# Mutating a minibinder against a Penicillium C2H2-type domain-containing protein

The target was a C2H2-type domain-containing protein from Penicillium, possibly just one domain of it.

Target sequence: MVRYSQHSSYQWYTAQRSTNGLNLPALLAPDNRGYTPLYQGERFCRASNCGKDTLATSTNNLRKHYASKYPELILNAAEGRPITVEETTAIALYTALRDTYDARVAATVEAAALNKPAILHSPYRDEKAS

Starting binder sequence: SSEEEFLEEVEEKLEEIREAYENAIDWIDFALKILKNKKKKFSPLRFENALLQIESQVKNLIKYITELIEIIKKYLQ

Computed backbone of the complex, before any changes:
């Protein structure tokens, strides 16, 4: 079984210094018990307009942040060791975040290159001397 | 070896037990802070959230201890 915590996409996710440039999805709708589910391994807050844009030191500390700042959210239970479906779901999430981030970076680099000032001389030239 | 695999499994389970215990303590402290905070009106919803997290961590702790006991029983057969 591949553990999400050892996956390169998760290592990339926890290496981010802030939520800037991350396309974090909105919080999921509450489940059938009324609990707001979190993905395995989350370290950044996904509440809209949250002032905390830094990596939480642990998933438990992120849960405490939600409980402190967003008391109306009833979080799902911390379920301990992830089962296979939870592992693959988490890997897919962090891979999608990395792919989206890399695409945005690539687009920004391309746009900057196209907007470089050009010093352009007239293309008209006499290519033959007579 | 079979002994080396057993010891690794025991160590992993003990670490899971320790983590669940520490997280339960953290949430108890969080709940106590809610009760001690004189600056804010008591929030039953925040307090209930903390209690749900405590319950979850204690259930995990009990589950991991049970699993560890089973691991040891199988090795001693």
């Amino acid at each position: 079984m591949v553990r999400y915590s050892q996956h390169s996409s998760y290592q990339w996710y926890t290496a981010q210094r802030s939520t800037n440039g991350l396309n974090l999805p909105a919080l999921l709708a509450p489940d059938n018990r009324g609990y707001t589910p979190l993905y395995q391994g989350e370290r950044f807050c996904r509440a809209s307009n949250c002032g905390k844009d830094t990596l939480a030191t642990s998933t438990n500390n992120l849960r405490k942040h939600y409980a402190s700042k967003y008391p109306e959210l009833i979080l799902n239970a911390a379920e301990g060791r992830p089962i296979t479906v939870e592992e693959t779901t988490a890997i897919a999430l962090y891979t999608a975040l990395r792919d989206t981030y890399d695409a945005r970076v690539a687009a920004t680099v391309e746009a900057a290159a196209l907007n470089k000032p050009a010093i352009l001389h007239s293309p008209y030239r006499d290519e033959k001397a007579s | 070896s079979s002994e080396e695999e057993f010891l690794e499994e025991v160590e992993e389970k003990l670490e899971e037990i320790r983590e669940a215990y520490e997280n339960a303590i953290d949430w108890i402290d969080f709940a106590l802070k809610i009760l001690k905070n004189k600056k804010k009106k008591f929030s039953p919803l925040r307090f209930e959230n903390a209690l749900l997290q405590i319950e979850s961590q204690v259930k995990n702790l009990i589950k991991y201890i049970t699993e560890l006991i089973e691991i040891i029983k199988k090795y001693l057969q």

All structures and binding outcomes here were computed, not measured in an experiment.

## Trial 1: F30L

F30L was flagged for a predicted loss of affinity. In the binder's first helix, F30 had rested against target K64, A67 and S68. With leucine there, the complex could not be modelled reliably. The smaller side chain may have covered this stretch of target helix less well than the flat ring. The starting binder remained the working design.

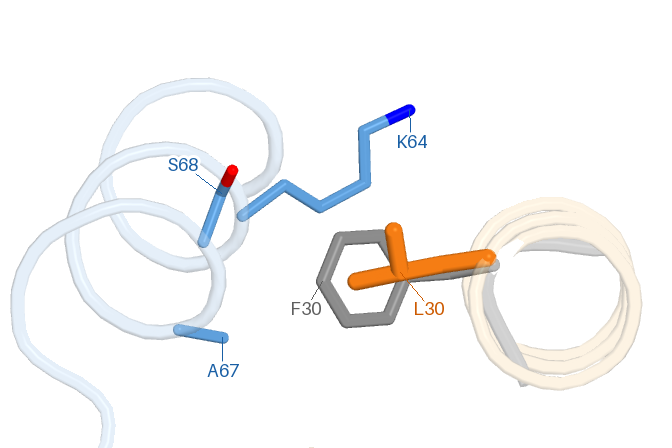
F30L beside target K64, A67 and S68, with the old side chain gray, the new one orange and target residues blue. Each close-up shows one of several predicted models, with close polar atoms joined by dashes; the text goes by what most predictions agree on, which may be fewer bonds.

## Trial 2: N23L and Q57I

N23L with Q57I amounted to a predicted downgrade in binding. In helix 1, binder L23 touched target N60 as the asparagine had. In helix 2, I57 settled against target A78, which the glutamine had only grazed. Binder E12 gained a salt bridge to target R81 and binder R46 a contact with target S68, but binder Q53 lost its hydrogen bond to target R63. That loss may have outweighed the gains, and the pair was dropped.

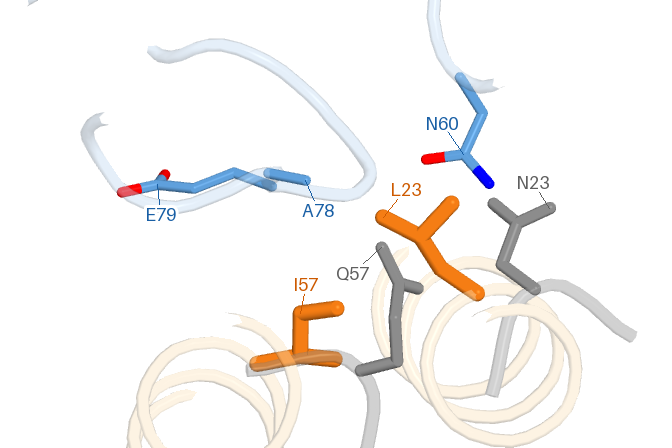
N23L and Q57I with target N60, A78 and E79.

## Trial 3: N49T and Q53F

In the N49T and Q53F variant, predicted binding was far weaker than in the working design. On helix 2, binder N49 had hydrogen-bonded to the backbone of target L73 and touched I74, while binder Q53 had bonded to target R63 and the N76 backbone. The variant had no dependable placement and was discarded. Phenylalanine cannot replace those hydrogen bonds, and threonine has less reach than asparagine, so either could have contributed.

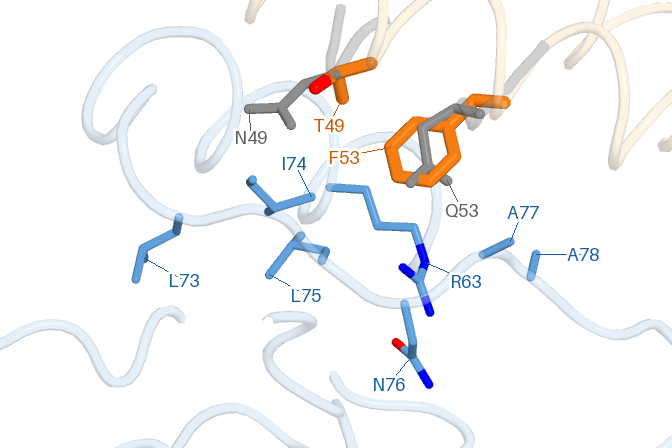
Q53F and N49T near target R63 and L73 through A78.

## Trial 4: L45P and S56A

The computed verdict on L45P with S56A was neutral. Binder L45, in helix 2, had leaned on target I74, whereas proline only brushed it and P71. Binder A56 kept the serine's contact with target A77 but lacked the hydroxyl that had bonded to the A78 backbone. Neither lost interaction seemed essential, and neither mutation was kept.

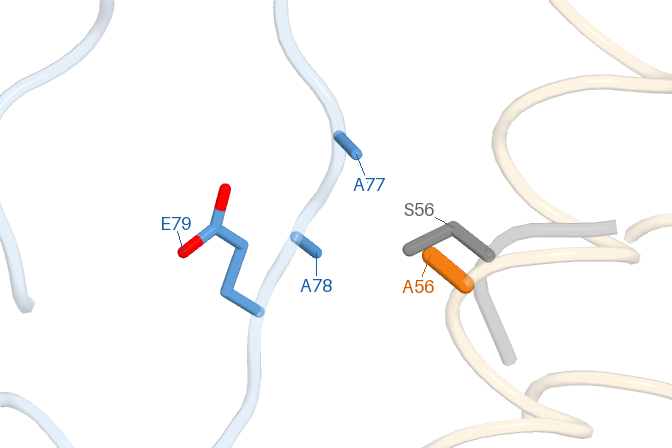
S56A beside target A77, A78 and E79.

## Trial 5: F30D

For the F30D variant, binding was predicted to deteriorate, and F30 stayed. No trustworthy model of the complex emerged. An aspartate near target K64 might look attractive on charge alone, but, as with leucine, the likely cost was losing the ring's broad contact with target K64, A67 and S68.

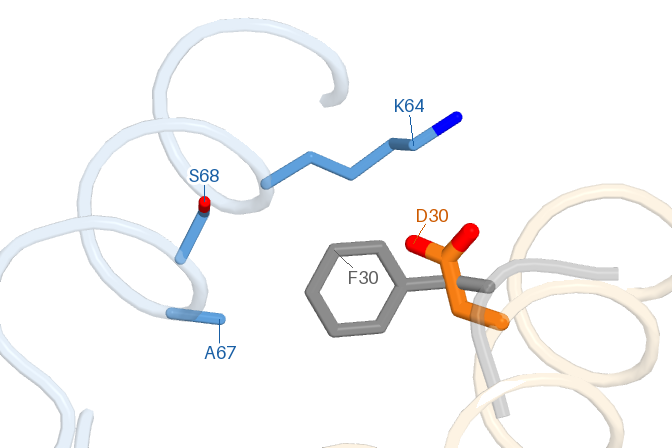
F30D with target K64, A67 and S68.

## Trial 6: Q53E

The binder was altered by Q53E, and its modelled grip tightened. The glutamine's hydrogen bonds to target R63 and the N76 backbone gave way to a salt bridge with R63. Glutamate has nearly the same shape but adds a negative charge, which probably suited the arginine better. Binder S56 lost its contact with target A77. E53 entered the working design.

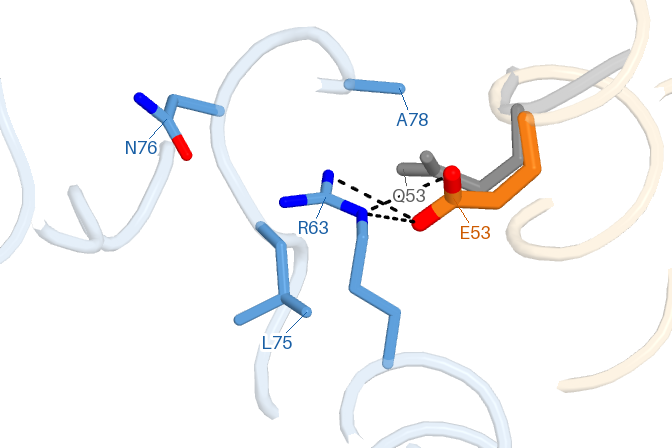
Q53E among target R63, L75, N76 and A78.

## Trial 7: E53R and Q57L

E53R with Q57L drew a flag for a large predicted affinity loss. Binder R53 found a hydrogen bond to target N60 and a salt bridge to target E79, but it lay against target R63, putting two positive charges together. Binder L57 made no lasting contact, and binder S56 and Y64 lost their bonds to the backbones of target A78 and R81. Charge reversal was the plausible cause, though it was not tested alone. Both mutations were dropped.

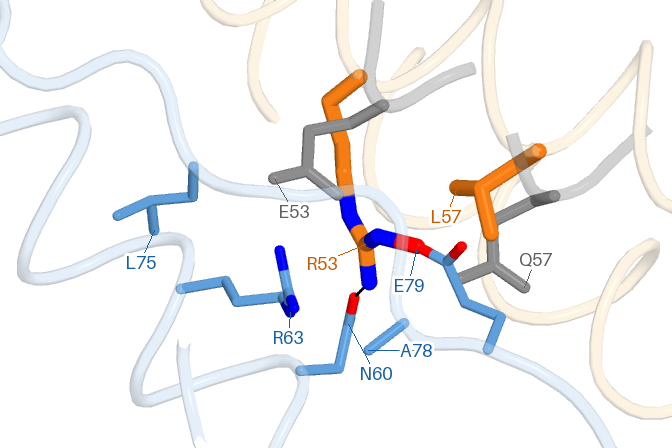
E53R and Q57L with target N60, R63, L75, A78 and E79.

## Trial 8: E16D and N49I

E16D with N49I counted as a predicted upgrade to binding. In helix 1, binder D16 preserved the glutamate's salt bridge to target R81. Binder N49, by now hydrogen-bonded to the backbone of target P71, became an isoleucine nestled against target A67, P71 and I74, a nonpolar patch that plausibly favored a hydrocarbon side chain. Binder E12 also gained packing and a salt bridge with target R81. Both mutations were carried forward.

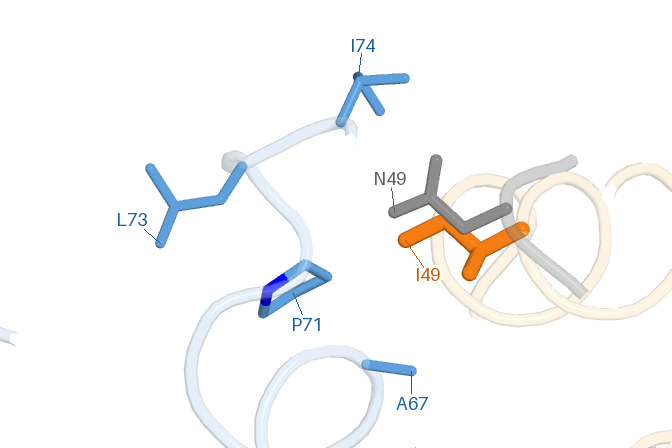
N49I beside target A67, P71, L73 and I74.

## Trial 9: E53Q and S56W

With E53Q and S56W, the modelled association was far weaker than in the working design. Binder Q53 only skimmed target R63, N76 and A78, and the salt bridge was gone. Binder W56 lay against target N76 and A77 in place of the serine's bond to the A78 backbone, while binder E12 stopped packing against target R81. Given trial 6, the missing charge was the leading suspect. The pair was set aside.

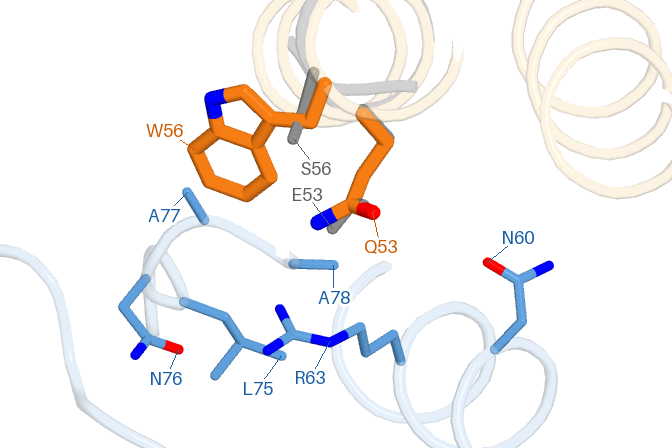
S56W and E53Q near target N60, R63 and L75 through A78.

## Trial 10: R46K

R46K came back with a neutral verdict on predicted binding. In helix 2, binder R46 had hydrogen-bonded to the backbones of target A67 and S68 while touching S68 and P71. Lysine kept all but the A67 bond, suggesting that another long, positive side chain could do the job. The working design retained R46.

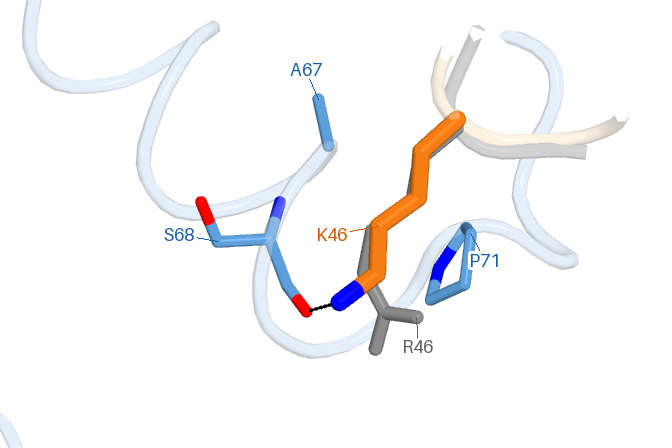
R46K with target A67, S68 and P71.

## Trial 11: S56W and Q57L

For S56W with Q57L, binding was expected to persist about unchanged. Binder W56 traded the serine's hydrogen bond for contact along target N76, A77 and A78. Binder L57, like the glutamine, hardly reached target A78, and binder W27 lost its packing against target N60. Each mutation had appeared earlier alongside a change at E53, so their tolerance here pointed toward position 53 as the trouble in trials 7 and 9. Neither was adopted.

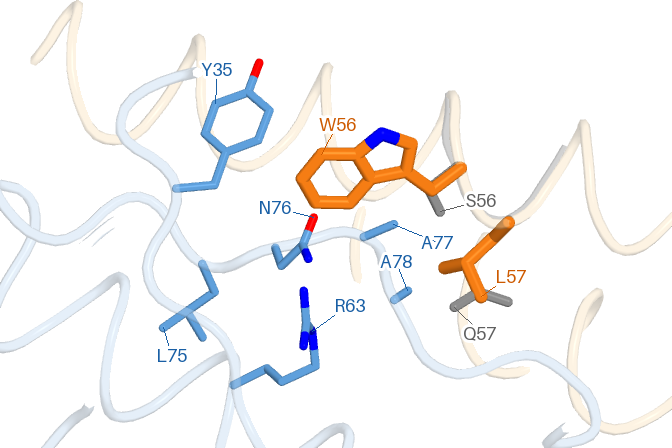
S56W and Q57L near target Y35, R63 and L75 through A78.

## Trial 12: D16E

Changing the binder by D16E left its predicted grip about as it was. Either acid formed the salt bridge with target R81, although binder E12 no longer packed against that arginine. Since undoing E16D made little difference, N49I probably accounted for the gain in trial 8. D16 stayed.

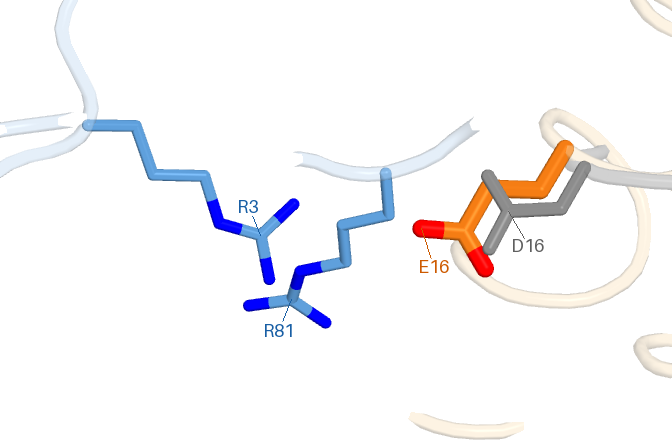
D16E beside target R3 and R81.

## Trial 13: L52R and Y64S

The flag on L52R with Y64S, both in helix 2, was a predicted affinity gain. Binder L52 had no consistent contact by this stage, and arginine only grazed target Y35 and I74. Binder S64 gave up the tyrosine's hydrogen bond to the target R81 backbone. Meanwhile, the binder's own N60 gained a bond to the backbone of target G80, and binder S56 lost its bond to target A78. These contacts did not clearly explain the gain. Both mutations joined the working design.

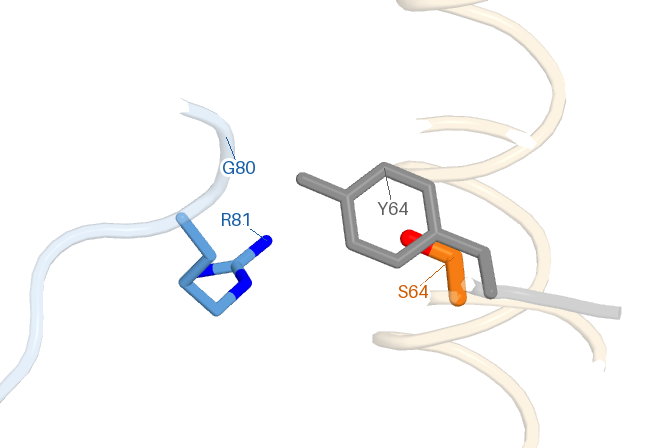
Y64S with target G80 and R81.

## Trial 14: R52G and E53Q

R52G with E53Q was a steep downgrade in predicted binding. Binder G52 lost only marginal contacts, though glycine can also destabilize a helix. Binder Q53 again forfeited the salt bridge to target R63. Binder N60 lost its bond to target G80, while binder F30 picked up contact with target S68. The result fitted a need for negative charge at position 53 without ruling out a cost from glycine. Neither mutation was kept.

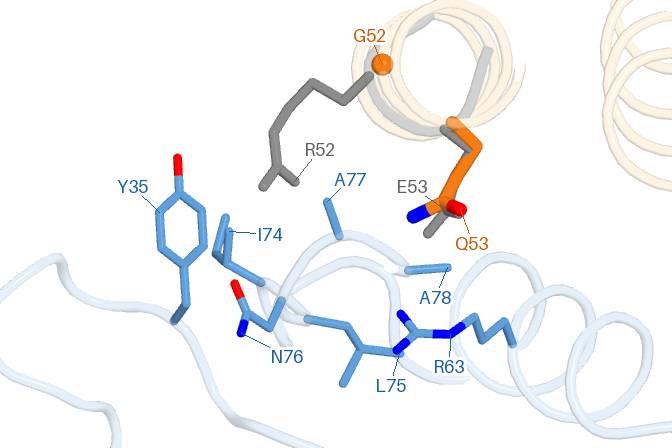
E53Q and R52G near target Y35, R63 and I74 through A78.

## Trial 15: D26E and R46D

In the D26E and R46D variant, computed binding was much weaker than in the working design. Binder D26, in helix 1, had scarcely touched target N60, N61 and K64, whereas binder R46 had bonded to the target backbone at A67 and S68. The variant could not be positioned with confidence and was dropped. Aspartate is short and cannot donate those hydrogen bonds, making R46D the likelier cause, although the two were not separated.

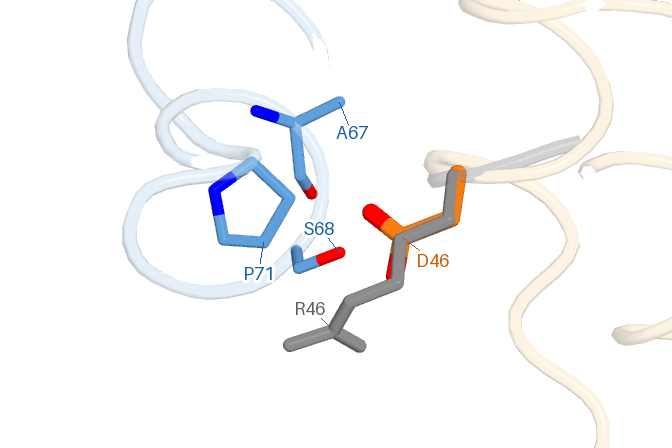
R46D, with the variant overlaid on the earlier design's pose, beside target A67, S68 and P71.

## Trial 16: I49K

For I49K, binding was predicted to deteriorate sharply. Binder K49 kept the isoleucine's contacts with target A67 and P71 and added hydrogen bonds to the backbones of target Y70, P71 and L73. Binder R46 also gained contact with target A67. The contacts alone did not account for the loss, but stripping water from a charged group at a largely nonpolar patch may have cost more than the new bonds returned. I49 stayed.

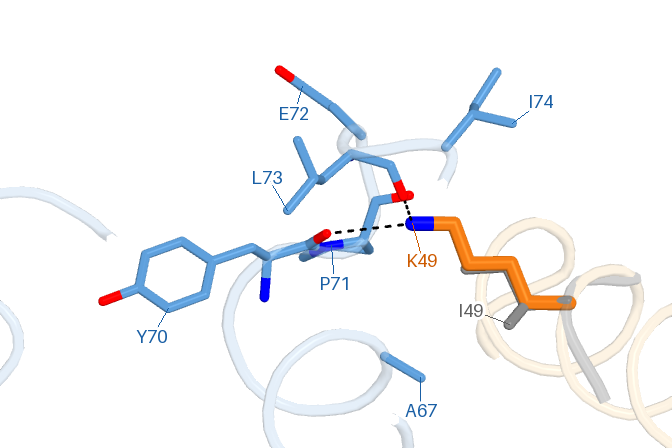
I49K among target A67 and Y70 through I74.

## The final design and what the target wants

The best design carried E16D, N49I, L52R, Q53E and Y64S, and its predicted binding was far better than the starting binder's.

Final sequence: SSEEEFLEEVEEKLEDIREAYENAIDWIDFALKILKNKKKKFSPLRFEIALREIESQVKNLIKSITELIEIIKKYLQ

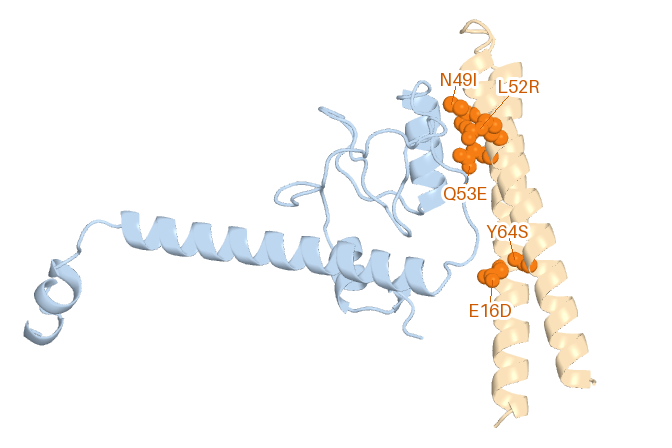
The final complex, with the target pale blue, the binder pale orange and the side chains that differ from the start as orange spheres.

The predictions most clearly favored glutamate at binder position 53, paired with target R63, and nonpolar isoleucine at 49, against target A67 and P71. They also preferred phenylalanine at binder position 30, over target K64 and A67, and accepted arginine or lysine at 46, bonding to the target backbone around S68. Either acid served at binder position 16, opposite target R81.

The confidently modelled final interface also had binder E12 bridging target R3 and R81, binder N23 touching target N60, and binder W27 spanning target N60, R63, K64 and A67. Binder N60 bonded to the target backbone at A78 and G80. None of these four was mutated alone, so their preferences remained open.

Binder positions 45, 56 and 57 tolerated some paired mutations. The predictions argued against removing or reversing the charge at binder position 53, putting lysine at 49, replacing F30 with leucine or aspartate and, less certainly, placing an acid at 46. Overall, they favored matching each patch's chemistry over simply adding contacts.